# Side-chain swaps in a minibinder against a SET domain-containing protein

The target was a SET domain-containing protein from Betaproteobacteria.

Target sequence: MHLKIGAAPVWVQDTGTPRGRGVFAARDFAVGEVVERAPVLVLDCSHYDLPPLLQKYTFSWKGLTGVHEGQAIALGYGGLYNHASPANLRYQADADNQCILFVAECAILTGEELTINYNGVCGSAYSENDRWFTAHAVAPLT

Starting binder: SSILEKLLAGFSPDIAYYLRILVYNVQNEGMTVEEALEKLEKSGVFSEFSVDKGMSEEENKEDLLEYLKEKLKEIAAAL

Predicted structure:
Amino acid sequence: MHLKIGAAPVWVQDTGTPRGRGVFAARDFAVGEVVERAPVLVLDCSHYDLPPLLQKYTFSWKGLTGVHEGQAIALGYGGLYNHASPANLRYQADADNQCILFVAECAILTGEELTINYNGVCGSAYSENDRWFTAHAVAPLT
Amino acid sequence: SSILEKLLAGFSPDIAYYLRILVYNVQNEGMTVEEALEKLEKSGVFSEFSVDKGMSEEENKEDLLEYLKEKLKEIAAAL
């Protein structure tokens, strides 16, 4: 039986801030609930050889899988989550199904912005260092 | 040089900037590739928004330095 992937219960909105677009919960999520399963395209190239705009939206397939090389582009909303540390989502590869799962790290209420940690080892919502994003005045662009 | 600028034209502005510094230090200051990379790393000039998601800041830095090392060797061979 093949995996079915439906639309994620989220919405995208331009925040009018330097963070640009954000992704928001369209319903409540419990801890551990899968918010989105996003199919991926895995490109066989170095991150720095991508067009600069595309570099902002890729995941390290080796970072997430531990074994497979590549630059993963998440279809659906996966490229649009803004950064936070701690984030309210963790993310993990499902290499057999060529997907990334975005999973609630904490309880999330309708209307809250959904965030990931861009520097989370293996998709962790937490990182020991967040020097690239520590000032709110200097937010990651999406 | 015209040749250097043609070689750099295929890179993003940040990567081209780093490679110019590295080429200068190898060719004009007599550094090894490894010495030039170490100096660049310690300078703290890396971009804060060019991250491959799912890796730590340290892993992203190590990947960038390895990419620059490979490209510097290619550029040096072409000059």

Every structure and effect described here came from computational prediction, not measurement.

Trial 1. The binder bearing E to F at position 48, S to A at position 50 and Y to I at position 67 was predicted to fall far short of the starting design, which remained the parent sequence. The binder's helical Y67 had rested against target S46, Y48 and D49 and hydrogen-bonded to D49, whereas isoleucine reached only Y48. That loss may have outweighed the binder loop's new backbone bonds to target H47 and H136.

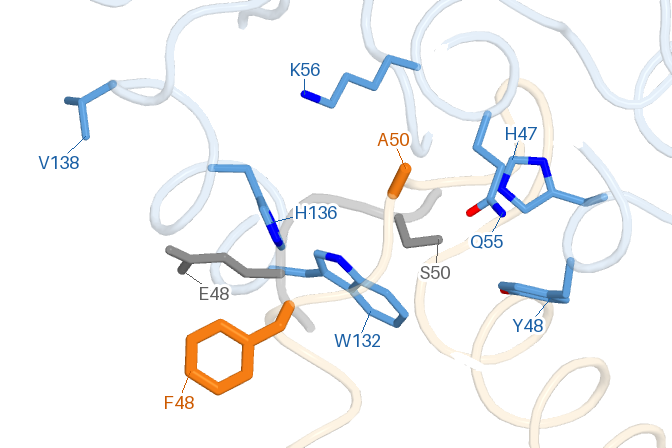
S to A at position 50 and E to F at position 48, old side chains gray and new ones orange, with target H47, Q55, K56, W132 and H136 in blue. The close-ups each come from a single predicted structure, whose polar contacts are dashed; the description keeps to bonds found in a majority of the models.

Trial 2. With S to L at position 50 and M to W at position 55 included, the binder was expected to trail the parent sequence badly. In the binder's loop, S50 had hydrogen-bonded to target Q55, and M55 had lain against target S60. The bulkier pair may not have fitted, but the variant could not be placed reliably.

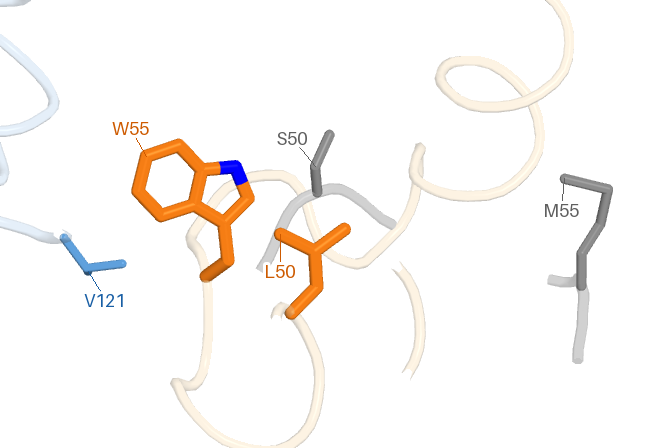
M to W at position 55 and S to L at position 50, with target V121 and the old binder overlaid on the new pose.

Trial 3. After S to D at position 50 and L to H at position 64, predicted affinity decreased. Binder D50 formed a salt bridge with target K56, and the helical H64 hydrogen-bonded to target Y48. However, binder I15 left that tyrosine and binder D52 lost its bond to target Q71, so the new polar contacts may have cost more than they returned.

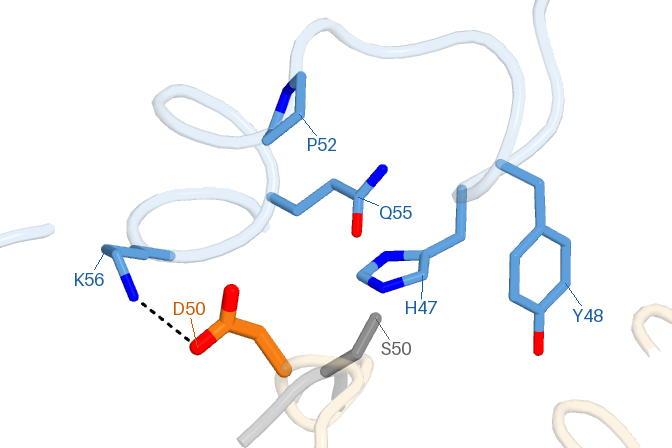
S to D at position 50, with target H47, Q55 and K56.

Trial 4. S to D at position 47, E to D at position 57 and Y to I at position 67 versus the parent sequence: much weaker in prediction. Binder E57 had formed a salt bridge with target R131 while lying near the like-charged D130. Shortening it, or again removing the binder's Y67 ring, could have hurt, though the modelled complex was too uncertain to tell.

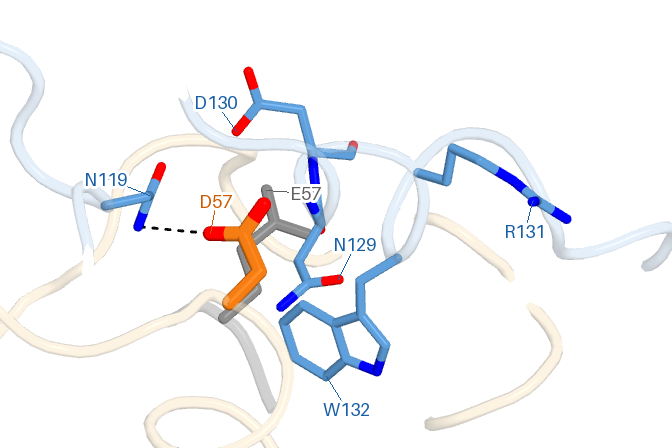
E to D at position 57, with target N129, D130, R131 and W132.

Trial 5. The binder carrying I to M at position 15, K to V at position 53 and M to I at position 55 was computed to underperform the parent sequence by far. No dependable binding geometry emerged. Binder K53 had stretched along target F59 and Y118 and bonded to the K56 backbone, a reach that short, branched valine presumably lacked.

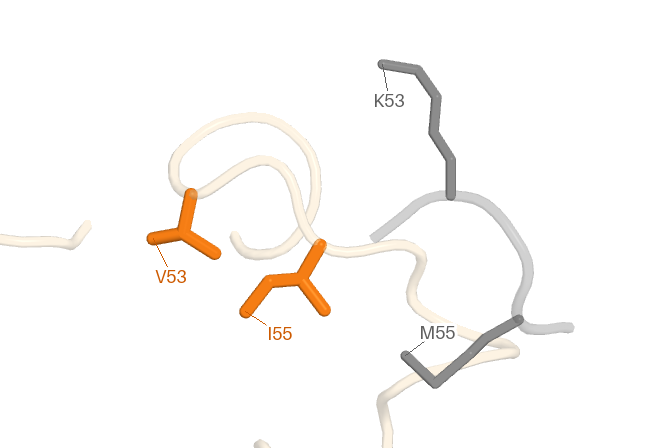
K to V at position 53 and M to I at position 55, with the old binder overlaid on the new pose and no target residue drawn.

Trial 6. With S to T at position 12, K to R at position 53 and N to Q at position 60 included, the binder was predicted to outbind the parent sequence. Binder R53 kept lysine's bond to the target K56 backbone, added bonds to the G79 backbone and Y118, and met Y57. Its flat guanidinium group, rich in hydrogen-bond donors, plausibly suited this aromatic pocket. The binder's longer Q60 also bonded to target Y48, while T12 only grazed the surface. No single swap could be credited, and all three entered the parent sequence.

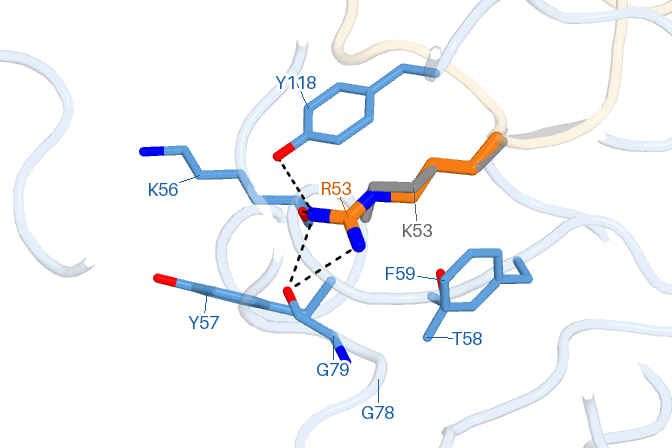
K to R at position 53, with target K56, Y57, F59, G79 and Y118.

Trial 7. Following E to Y at position 48, D to N at position 52 and M to F at position 55, modelled affinity fell. The new tyrosine only brushed target W132, binder N52 kept aspartate's contacts, and F55 extended to target G63. Between those last two swaps, binder G54 lost its backbone bond to target C122, suggesting a shifted loop.

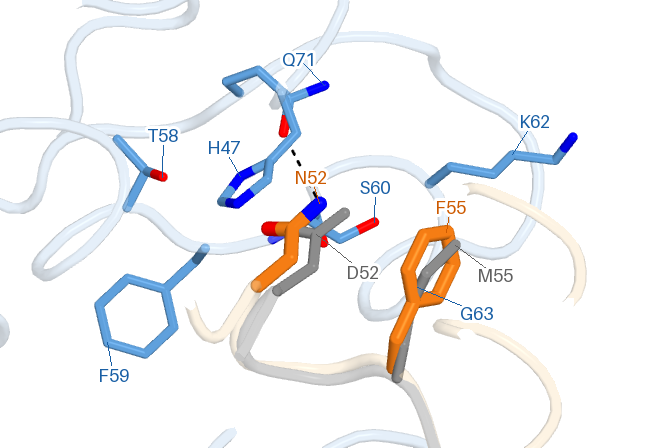
D to N at position 52 and M to F at position 55, with target H47, S60, G63 and Q71.

Trial 8. V to Y at position 45, F to N at position 49 and S to Q at position 50 versus the parent sequence: far weaker, as computed. Binder Y45 found no lasting partner. Target Y48 lost both the ring of binder F49 and the hydrogen bond from binder Q60, and contact with the polar Q50 was apparently a poor substitute.

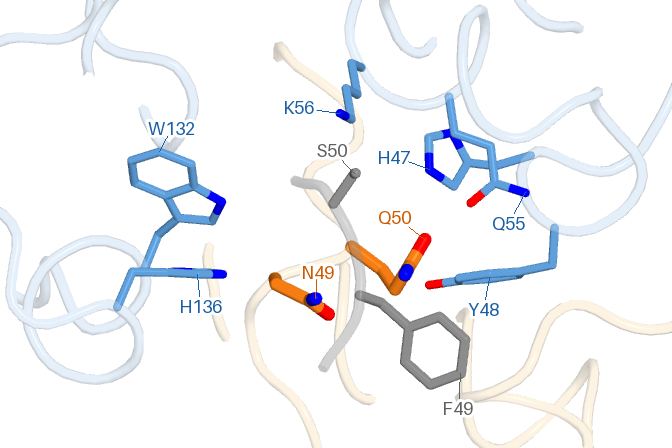
S to Q at position 50 and F to N at position 49, with target H47, Y48, Q55 and W132.

Trial 9. The binder bearing R to Y at position 53, E to Q at position 57 and Y to N at position 67 was predicted to do much worse than the parent sequence. Its placement was unreliable, leaving the new contacts unknown. A rigid tyrosine probably could not reproduce arginine's bonds to the target backbone at K56 and G79, though the other swaps also altered interface residues.

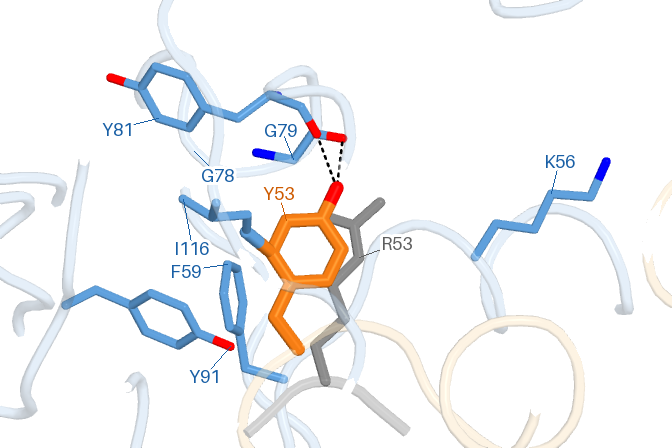
R to Y at position 53, with target K56, F59, G79 and Y91.

Trial 10. With Y to K at position 24, R to Q at position 53 and Q to G at position 60 in place, the binder was expected to lag far behind the parent sequence. Position 24 lay outside the interface. Binder Q53 still lay against target F59 and Y118 but lacked the hydrogen bonds to G79 and Y118, and glycine gave up the bond to target Y48. Undoing these gains from trial 6 was a likely cause.

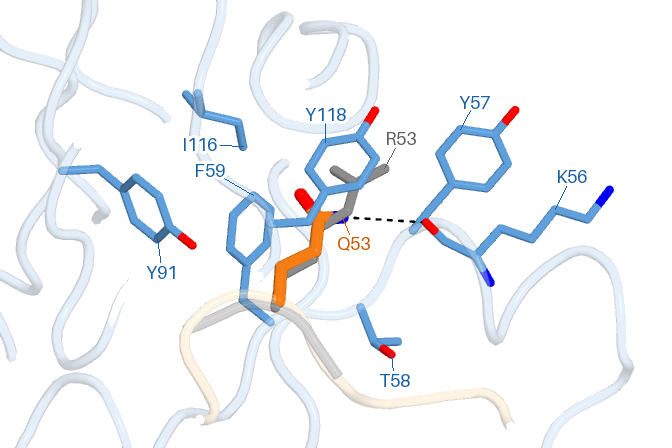
R to Q at position 53, with target K56, Y57, F59 and Y118.

Trial 11. After S to G at position 47 and M to F at position 55, predicted affinity dropped sharply. Glycine loosened the contact with target A135. Binder F55 spread over target S60, K62 and G63, but as in trial 7 the loop lost backbone bonds to target H47 and C122. The ring may have gained surface at the expense of loop fit.

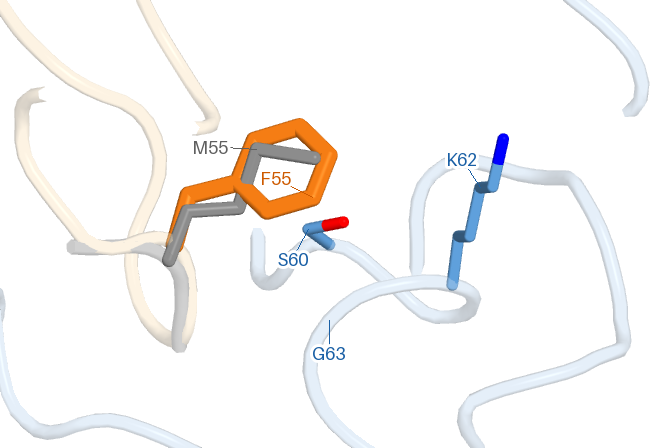
M to F at position 55, with target S60, K62 and G63.

Trial 12. V to A at position 45, E to D at position 57 and Q to N at position 60 versus the parent sequence: weaker by prediction. Position 45 stayed clear of the target. Binder D57 bonded to target N119 instead of N129, and binder N60 no longer bonded to target Y48. Both helical side chains kept their chemistry but lost a methylene, suggesting that reach mattered.

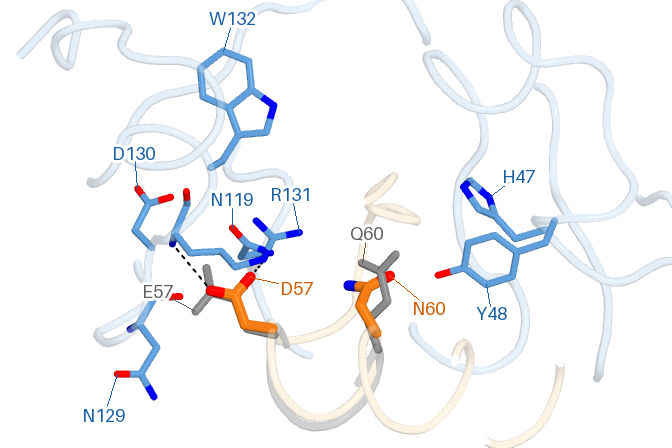
E to D at position 57 and Q to N at position 60, with target Y48, N119, N129 and R131.

Trial 13. The binder carrying S to E at position 47 and D to N at position 52 was computed to underperform the parent sequence. Binder E47 gave up serine's contact with target A135, and N52 lost the bond to target Q71. Asparagine had kept that bond in trial 7, so the loop's backbone bonds to target H47 and C122, missing both times, offered a more consistent explanation.

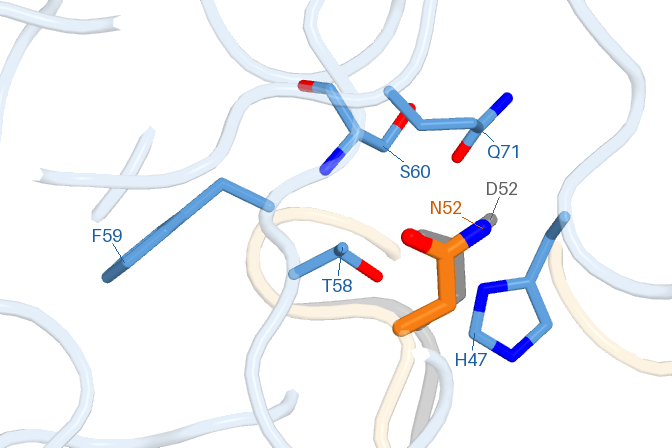
D to N at position 52, with target H47, S60 and Q71.

Trial 14. With S to P at position 50 and V to P at position 51 included, the binder was predicted to bind more tightly than the parent sequence. Binder P50 preserved serine's contacts with target H47, Q55 and K56. Binder P51 nestled against target Y118, W132 and F133, where valine had met Y118 and N119. Proline restricts the backbone and stacks well on aromatic rings, so the pair may have both stiffened the loop and improved its fit. Both swaps joined the parent sequence.

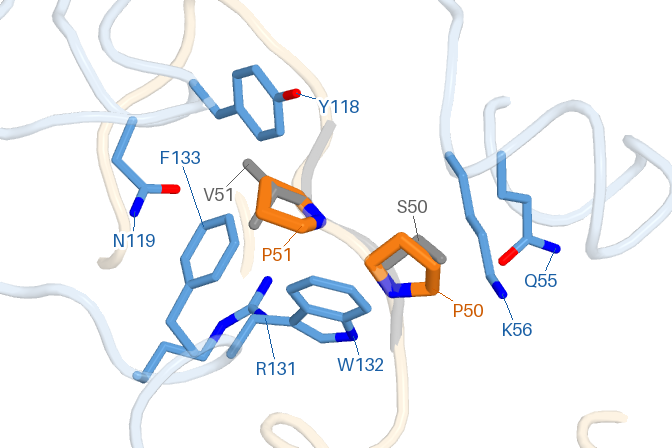
V to P at position 51 and S to P at position 50, with target Q55, K56, Y118, W132 and F133.

Trial 15. Following D to N at position 52, M to F at position 55 and E to P at position 57, modelled affinity decreased. Binder N52 lost the bond to target Q71, and P57 lacked glutamate's bonds to target N129 and R131. Binder F55 again reached target G63 while neighbouring G54 lost a backbone bond, this time to target Y118, which hinted once more at a displaced loop.

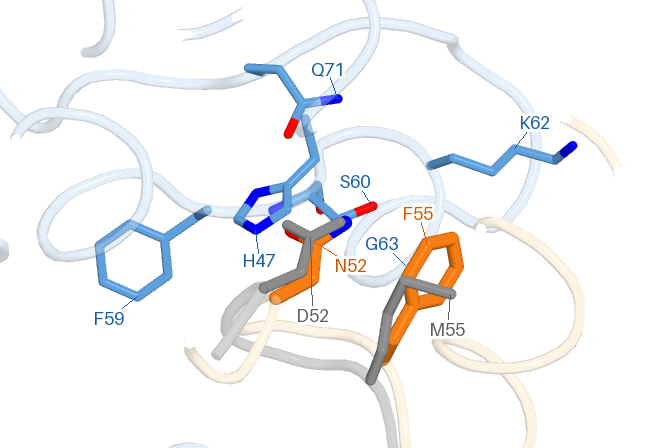
D to N at position 52 and M to F at position 55, with target S60, K62, G63 and Q71.

Trial 16. F to Y at position 49 and Y to N at position 67 versus the parent sequence: far weaker, as modelled. Binder Y49 stayed against target Y48 but lost the backbone bond to W132. Binder N67 bonded to target S46 rather than D49, and binder I15 left target Y48. A new salt bridge from binder K71 to target D49 apparently could not compensate.

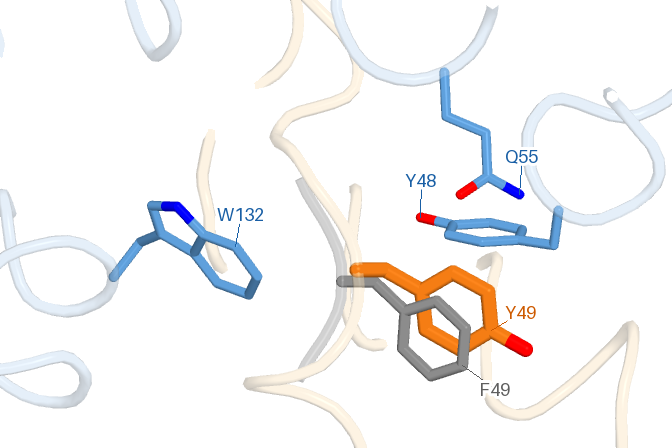
F to Y at position 49, with target Y48, Q55 and W132.

Trial 17. The binder bearing S to G at position 47 and E to P at position 57 was predicted to perform like the parent sequence, which was retained. Binder P57 lay against target N119, N129 and W132, while binder E58 took over the hydrogen bond to N129. This tolerance suggested that the losses in trials 11 and 15 owed more to the swaps at positions 52 and 55.

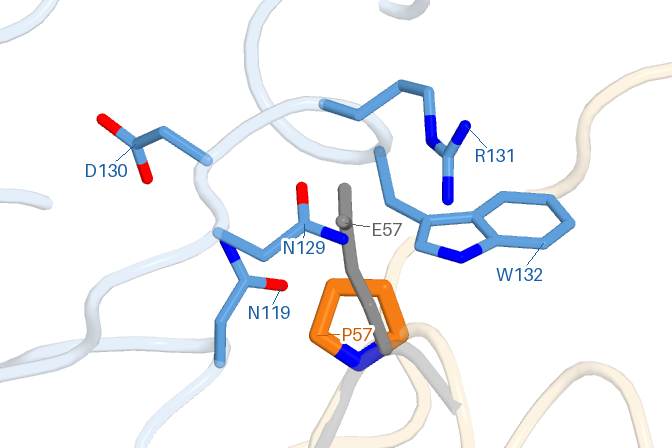
E to P at position 57, with target N119, N129, R131 and W132.

The best design overall came from trial 14. It carried T12, P50, P51, R53 and Q60 and was predicted to bind far better than the start, with a confidently modelled interface.

Final binder: SSILEKLLAGFTPDIAYYLRILVYNVQNEGMTVEEALEKLEKSGVFSEFPPDRGMSEEEQKEDLLEYLKEKLKEIAAAL

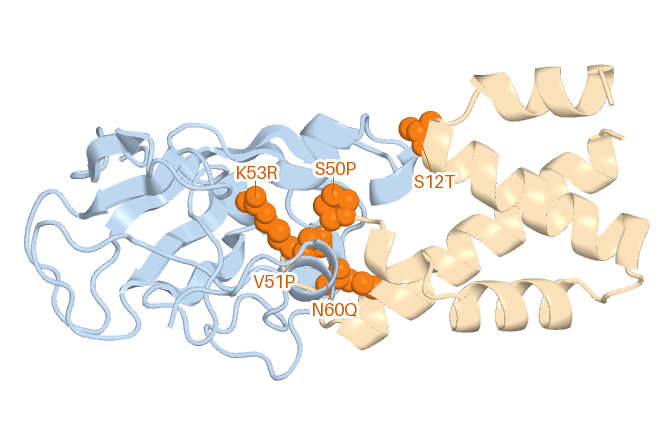
The whole final complex, with the target pale blue, the binder pale orange and side chains that differ from the start as orange spheres.

The predictions favored an interface built on binder loop 49 to 55, although swaps always came in groups and each preference was therefore an inference. At its centre was arginine at 53, hydrogen-bonding within the pocket of target Y57, F59 and Y118. Around it, the favored loop had prolines at 50 and 51, aspartate at 52 facing target S60 and Q71, and flexible methionine at 55. Binder G54, never varied, made backbone bonds to target Y91, Y118 and C122.

The predictions also favored covering target Y48 with hydrophobic and aromatic side chains, namely binder I15, F49, L64 and Y67, the last also bonding to target D49. Glutamine was preferred to asparagine at binder position 60, while 57 accepted glutamate or proline. The swaps to avoid, on this evidence, were valine, tyrosine or glutamine at 53, asparagine at 52, aromatic or branched residues at 55, aspartate at 57, more polar residues at 49 or 64, and smaller ones at 67. New contacts generally did not help when the loop lost its backbone bonds to the target.